# Redesigning a minibinder for a Blautia fibronectin type III domain-containing protein

Target sequence: MRQTSANIYFAYDKEAKSLYGTRKNSILYMTQETYSADDLTAKPAKTSITGISNRTAGKLVITWKKAKSADGYEIYRRAGTTNPYVRAAVIKSGSTTKYTNAKLKKGHTYYYRIRSYRYDENGRKIYSGWSTVKKQKVK

Starting binder: MEKLYGKFIFHYESKTPLTEEQKEKIAKLVAEQIKKNPAFKGADVSIDFSGNLKIEIPPEKNPDALKAAMELGEELLKIL

Here is the predicted structure of the unmutated complex.
């Protein structure tokens, strides 16, 4: 474990996430999930993207299957093939299955993936695996 | 019981929002680290800028994964 000039270090234990930092009004820290073989927390069902449409310039409408046991979804996007996925939206209803991603650049190809989530009894998000990736070039 | 290692999650919390320049630098840094560091090869990295910053890096079963994550943390501090 390493502590930087901001007094940040990495915690390694499923029962402990340590937050350390003395640098003014900012803190960078890293945690790592750990679990035992008998951690049986139920995940919500994985979703799949059913379509991406581009009826309006600069906008893509993404639709997906409702996931069983989901409280919501997170939509991640990347532009091109070399950038990381960045969260584009949080959908705070498991029954919502449509999202409009706006202000996109004409001629660029965007890649999307979605995970569903549910809350456990402690209010923590438990995620499904990622949907398969779907892409769409913006017109 | 054998402990299983999940993803690394970087958290940055600040009262000052990230600038668009910082977000670009962070995304570029992450892309470069995934490309060049074998401990991250094939990693399915996710970034969330909506609050301040959260970066999820799935582990490889690679003994150097922690070292690589700490090196990324050091590089992030140069931007933040």
């Amino acid at each position: 474990m390493r502590q930087t000039s901001a007094n940040i270090y990495f915690a390694y234990d499923k029962e402990a996430k340590s937050l350390y930092g003395t640098r003014k009004n900012s803190i960078l820290y890293m945690t790592q999930e750990t679990y035992s073989a008998d951690d049986l927390t139920a995940k919500p069902a994985k979703t799949s993207i059913t379509g991406i449409s581009n009826r309006t310039a600069g906008k893509l409408v993404i639709t997906w299957k409702k996931a069983k046991s989901a409280d919501g979804y997170e939509i991640y996007r990347r532009a091109g093939t070399t950038n990381p996925y960045v969260r584009a939206a949080v959908i705070k209803s498991g029954s919502t299955t449509k999202y409009t991603n706006a202000k996109l650049k004409k001629g660029h190809t965007y890649y999307y993936r979605i995970r569903s989530y549910r809350y456990d009894e402690n209010g923590r998000k438990i995620y499904s695996g990622w949907s398969t990736v779907k892409k769409q070039k913006v017109k | 019981m054998e402990k299983l290692y999940g993803k690394f999650i970087f958290h940055y919390e600040s009262k000052t929002p990230l600038t668009e320049e910082q977000k670009e630098k962070i995304a570029k840094l992450v892309a470069e680290q995934i490309k060049k560091n074998p401990a991250f090869k094939g990693a399915d990295v996710s970034i969330d800028f909506s609050g301040n910053l959260k970066i999820e890096i799935p582990p490889e079963k690679n003994p150097d994964a922690l070292k690589a994550a700490m090196e990324l943390g050091e590089e992030l501090l140069k931007i933040l």

All structures and binding outcomes here are computed predictions rather than measurements.

## D44W + D48R

Q: In which direction does D44W + D48R push binding?

A: Sharply downward, the prediction says, and no reliable pose emerges. In the parent (the best design so far), loop residue D44 and second-strand D48 form salt bridges with target R113 and R87. Both acids disappear, and R48 would probably repel R87.

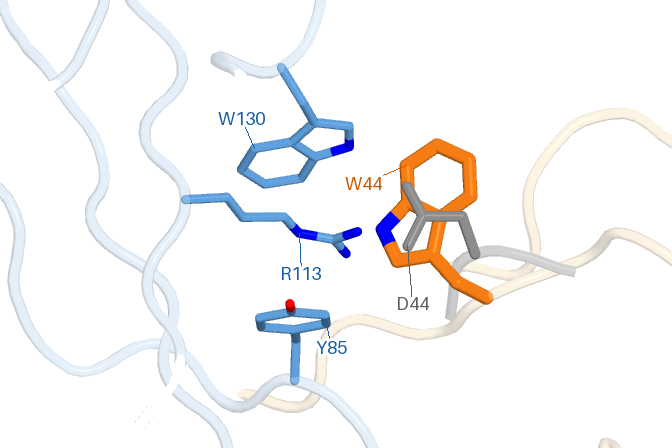
D44W overlaid on the parent's pose near target Y85, R113 and W130, with the old side chain gray, the new one orange and target residues blue. Only one of the repeated predictions is pictured each time, with dashes for its possible hydrogen bonds; some don't hold up in repeat predictions, and the text doesn't count them.

## D44F + L77A

Q: What impact does D44F + L77A have on binding strength?

A: Predicted strength plunges, leaving the pose uncertain. Phenylalanine cannot pair with target R113, and alanine shortens a second-helix side chain that rested against target L28. Either could be responsible.

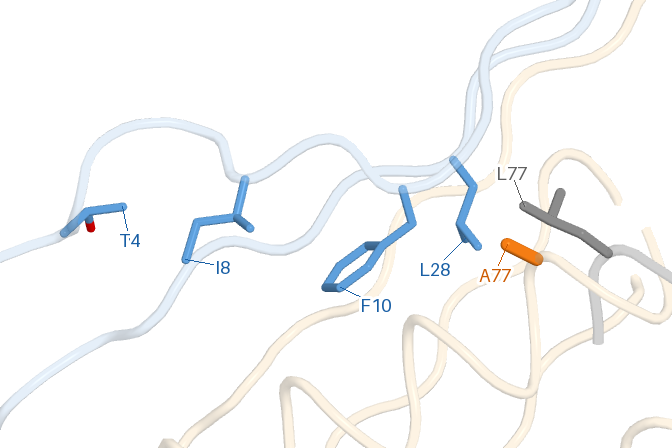
L77A with target T4, I8, F10 and L28.

## E2K + H11Q

Q: Does E2K + H11Q improve binding, or is it a liability?

A: It is a major predicted liability, with no dependable pose. The binder's loop residue E2 only grazes the target, whereas first-strand H11 lies against target Y29 and hydrogen-bonds to T31. Losing that ring may matter, but the charge reversal could too.

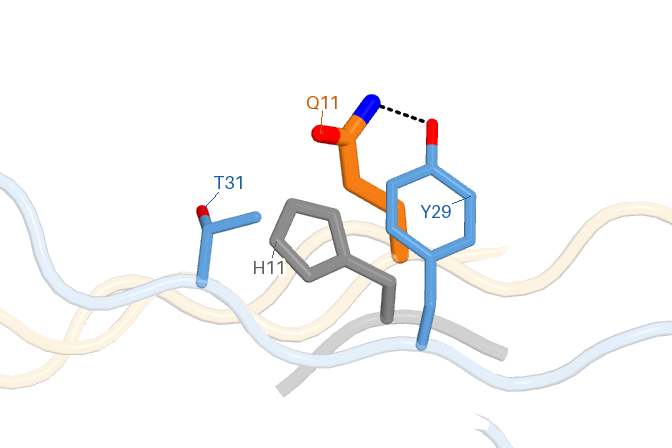
H11Q with target Y29 and T31.

## A27I

Q: Is A27I beneficial, detrimental or neutral?

A: Beneficial, by prediction. In the binder's first helix, alanine touched target P84, while isoleucine also reaches V86, plausibly burying more nonpolar surface. Binder V45 also trades a backbone hydrogen bond with target R113 for one with Y85. This becomes the parent.

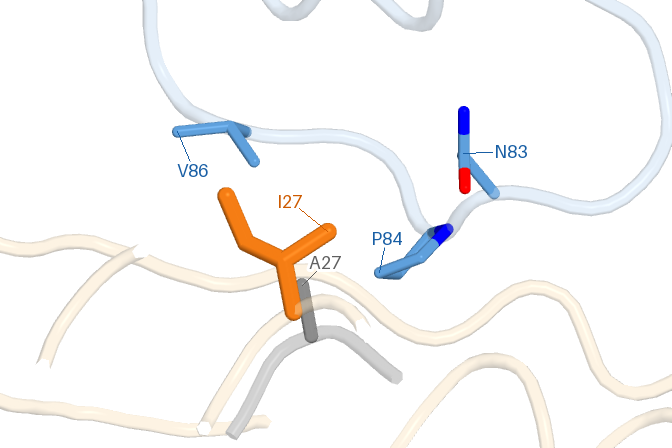
A27I with target N83, P84 and V86.

## H11Y + S46I

Q: Is H11Y + S46I likely to harm binding?

A: No, it is predicted to help. Binder Y11 keeps the backbone bond and packing with target Y29, and leans on T31 instead of hydrogen-bonding to it. On the second strand, I46 gives up serine's bond to target R113 but adds W130 to its Y76 contact. Nonpolar packing seems to suit these surfaces, though neither change can claim sole credit. Both carry forward.

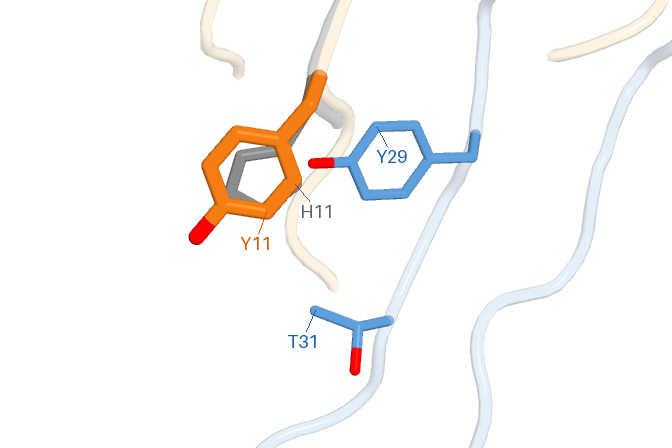
H11Y with target Y29 and T31.

## K7E + D48N

Q: Which way does K7E + D48N move binding?

A: Steeply downward in the model. On the binder's first strand, K7's salt bridge with target E33 becomes an encounter between like charges. N48 still hydrogen-bonds to target R87 but loses the ionic pairing. Charge matching probably matters at one or both sites.

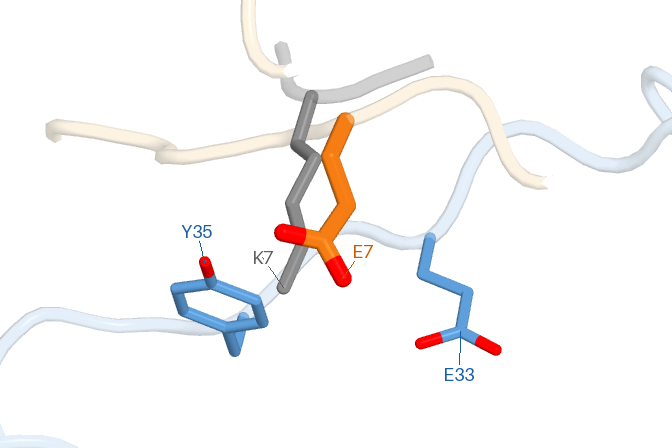
K7E with target E33 and Y35.

## K15N + P59W

Q: How does K15N + P59W affect binding strength?

A: Predicted strength is essentially unaffected. Binder N15 only brushes target N25, where lysine packed, and W59 meets target Q32, whereas proline met Y35. These loop contacts may be minor, or may offset each other. The parent stays.

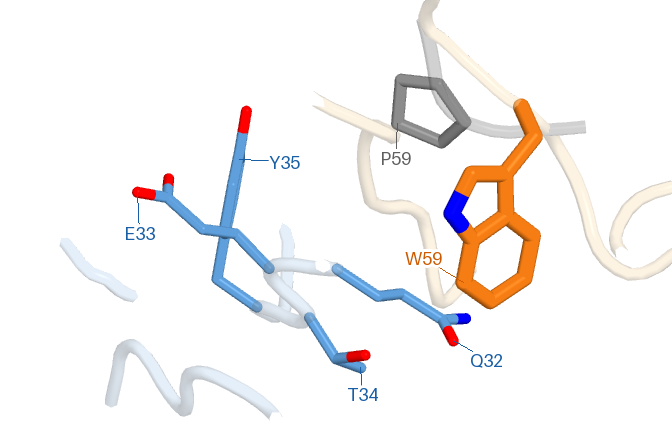
P59W with target Q32, E33, T34 and Y35.

## I27T + D44Y

Q: Is I27T + D44Y an improvement or a liability?

A: A severe liability in the prediction, with no trustworthy pose. Threonine puts a smaller, polar group where isoleucine covered target N83, P84 and V86, and tyrosine removes the charge facing target R113. Both plausibly hurt.

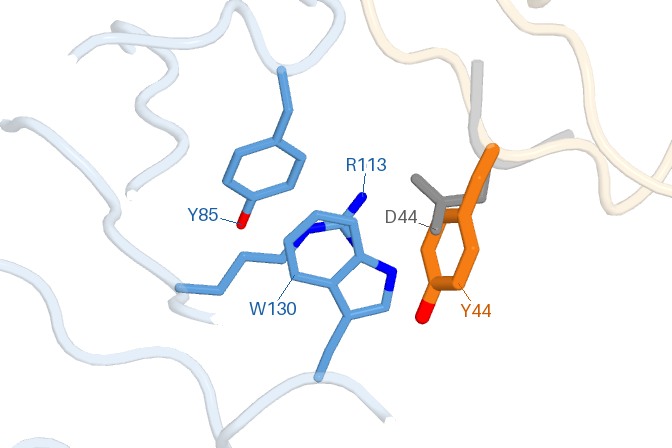
D44Y overlaid on the parent's pose near target Y85, R113 and W130.

## A31K + K78R

Q: Which label fits A31K + K78R: beneficial, detrimental or neutral?

A: Strongly detrimental, as modelled, and the pose is unresolved. The binder's first-helix A31 skims target T82, N83 and P84, while second-helix K78 has no lasting target contact. Lysine may not fit at 31, though the pair cannot establish that.

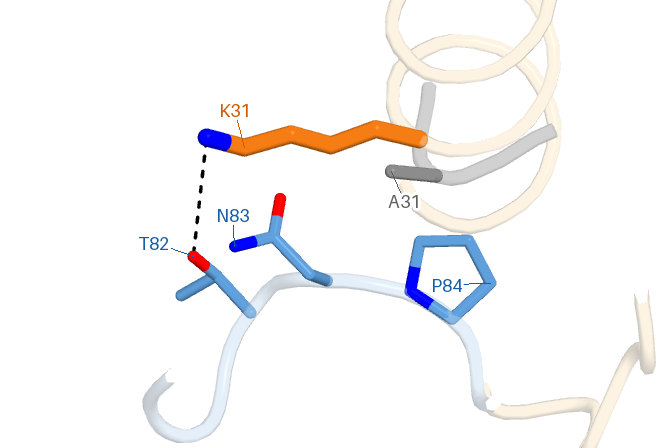
A31K with target T82, N83 and P84.

## E13I

Q: Should we expect E13I to harm binding?

A: No, it is predicted to be neutral. This first-strand position keeps its backbone bond to target I27 and its packing against Y29. Glutamate's hydrogen bond to Y29 vanishes, suggesting it is dispensable. The change is not kept.

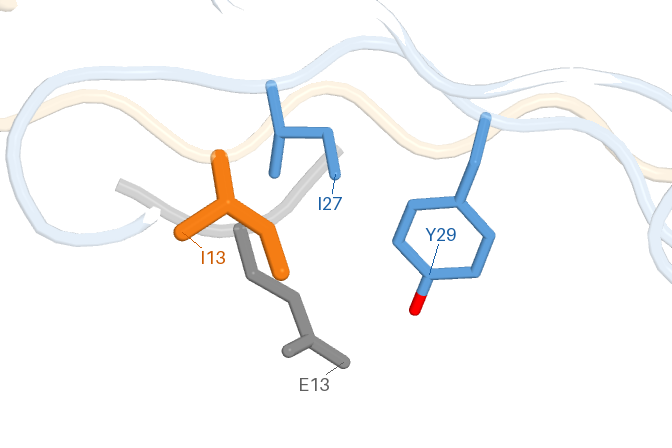
E13I with target I27 and Y29.

## I9T + Y11H

Q: In which direction does I9T + Y11H shift binding?

A: Downward, according to the model. Both binder positions keep their backbone bonds, but T9 loses isoleucine's packing against target E33, and H11 swaps packing on target T31 for a hydrogen bond. Together with the earlier H11Y + S46I step, this hints that packing is worth more here.

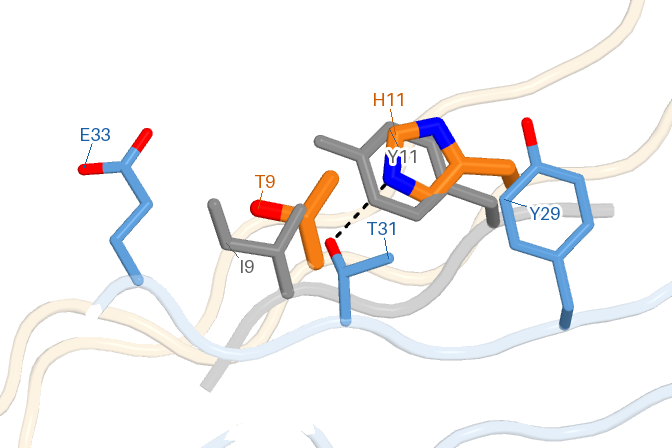
I9T + Y11H with target Y29, T31 and E33.

## Y12H + E13R

Q: What does Y12H + E13R do to binding strength?

A: Predicted strength increases. On the binder's first strand, H12 still touches target S26 and L28 but no longer I27. R13 keeps the backbone bond to target I27 while losing the Y29 contacts. These losses do not explain the gain. Both changes enter the parent.

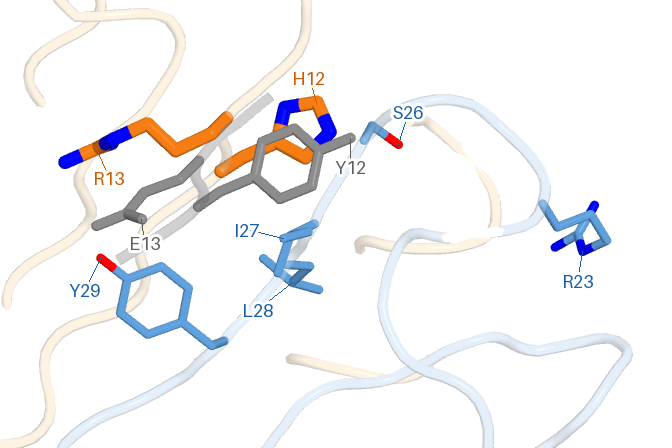
Y12H + E13R with target R23, S26, I27, L28 and Y29.

## A31V

Q: Does A31V help binding, or is it a liability?

A: It is a large predicted liability by itself, leaving no credible pose. Alanine sat just beside the target's T82–P84 loop. Branched valine may crowd that loop or disturb the binder's helix; crowding would also fit the A31K + K78R result.

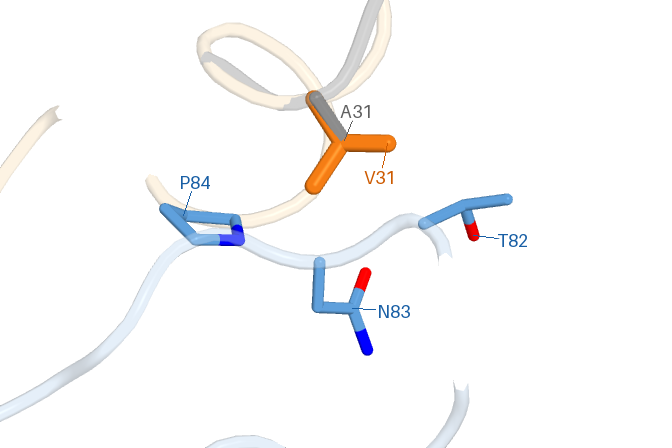
A31V overlaid on the parent's pose near target T82, N83 and P84.

## D44E + S50V

Q: Would you call D44E + S50V beneficial, detrimental or neutral?

A: Heavily detrimental, by prediction, with the pose in doubt. Glutamate keeps the charge facing target R113 but is longer, while valine removes the binder loop hydroxyl that bonded to target R87. Either aspartate's exact reach or that hydroxyl may be important.

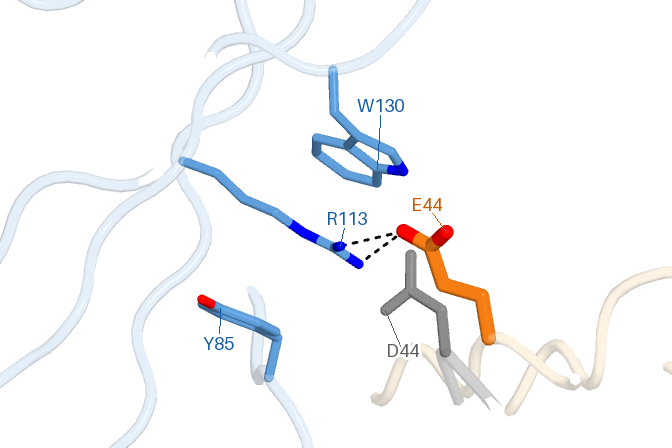
D44E with target Y85, R113 and W130.

## M70L + L77F

Q: Is M70L + L77F likely to be harmful?

A: No, the prediction is about neutral. In the binder's second helix, L70 keeps target F10 and adds I8, while F77 keeps target L28 and adds A11 and Y12. This patch seems to tolerate other hydrophobic side chains without rewarding the extra contact. The parent stays.

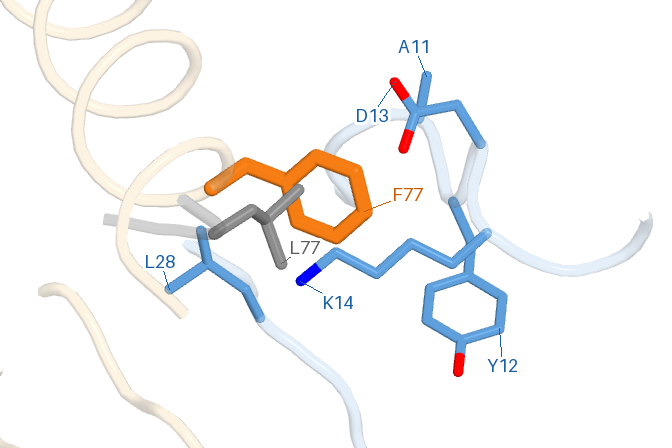
L77F with target A11, Y12, D13, K14 and L28.

## D44S + L80D

Q: Where does D44S + L80D send binding?

A: Far downward in the prediction, without a convincing pose. Serine cannot form a salt bridge with target R113, and the binder's last residue now brings an acid to where leucine met nonpolar target L28. Either could be costly, and the parent stands.

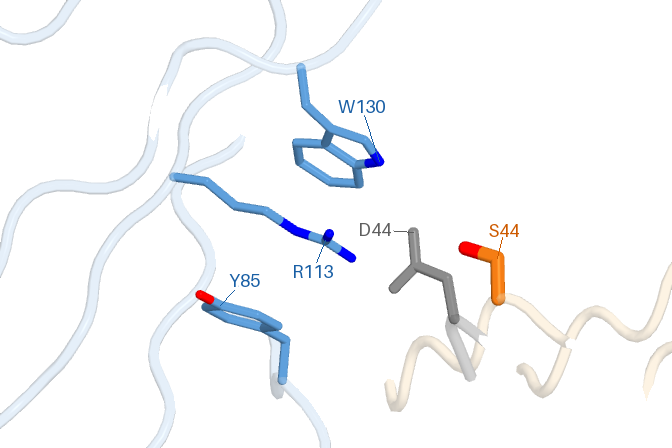
D44S with target Y85, R113 and W130.

## What this target wants

The best design carries A27I + H11Y + Y12H + E13R + S46I. It has a confidently modelled interface and is predicted to bind far better than the start.

Final binder: MEKLYGKFIFYHRSKTPLTEEQKEKIIKLVAEQIKKNPAFKGADVIIDFSGNLKIEIPPEKNPDALKAAMELGEELLKIL

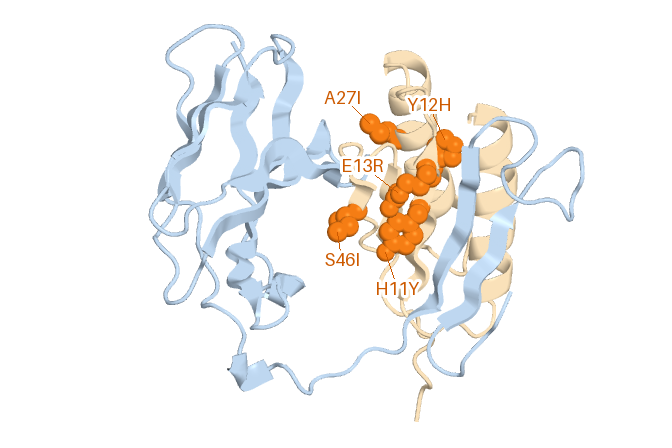
The whole final complex, with the target pale blue, the binder pale orange and side chains that differ from the start as orange spheres.

The predictions favor strand pairing at the core: binder positions 7, 9, 11 and 13 make backbone bonds to target E33, T31, Y29 and I27, and binder I47 pairs with target Y85 and R87. Binder I9 and Y11 add packing, while position 13 accommodates varied side chains.

They also favor hydrophobic coverage: binder I27 over target P84 and V86, binder I46 against target Y76 and W130, and nonpolar residues at binder 70, 77 and 80 over target F10 and L28.

The preferred designs keep matched charges, with binder K7 facing target E33, and binder D44 and D48 facing target R113 and R87, supported by binder S50. Every replacement of D44 fares far worse, although each comes with another change.

The predictions argue against enlarging binder A31, placing like charges opposite each other, or making the hydrophobic contacts smaller or more polar.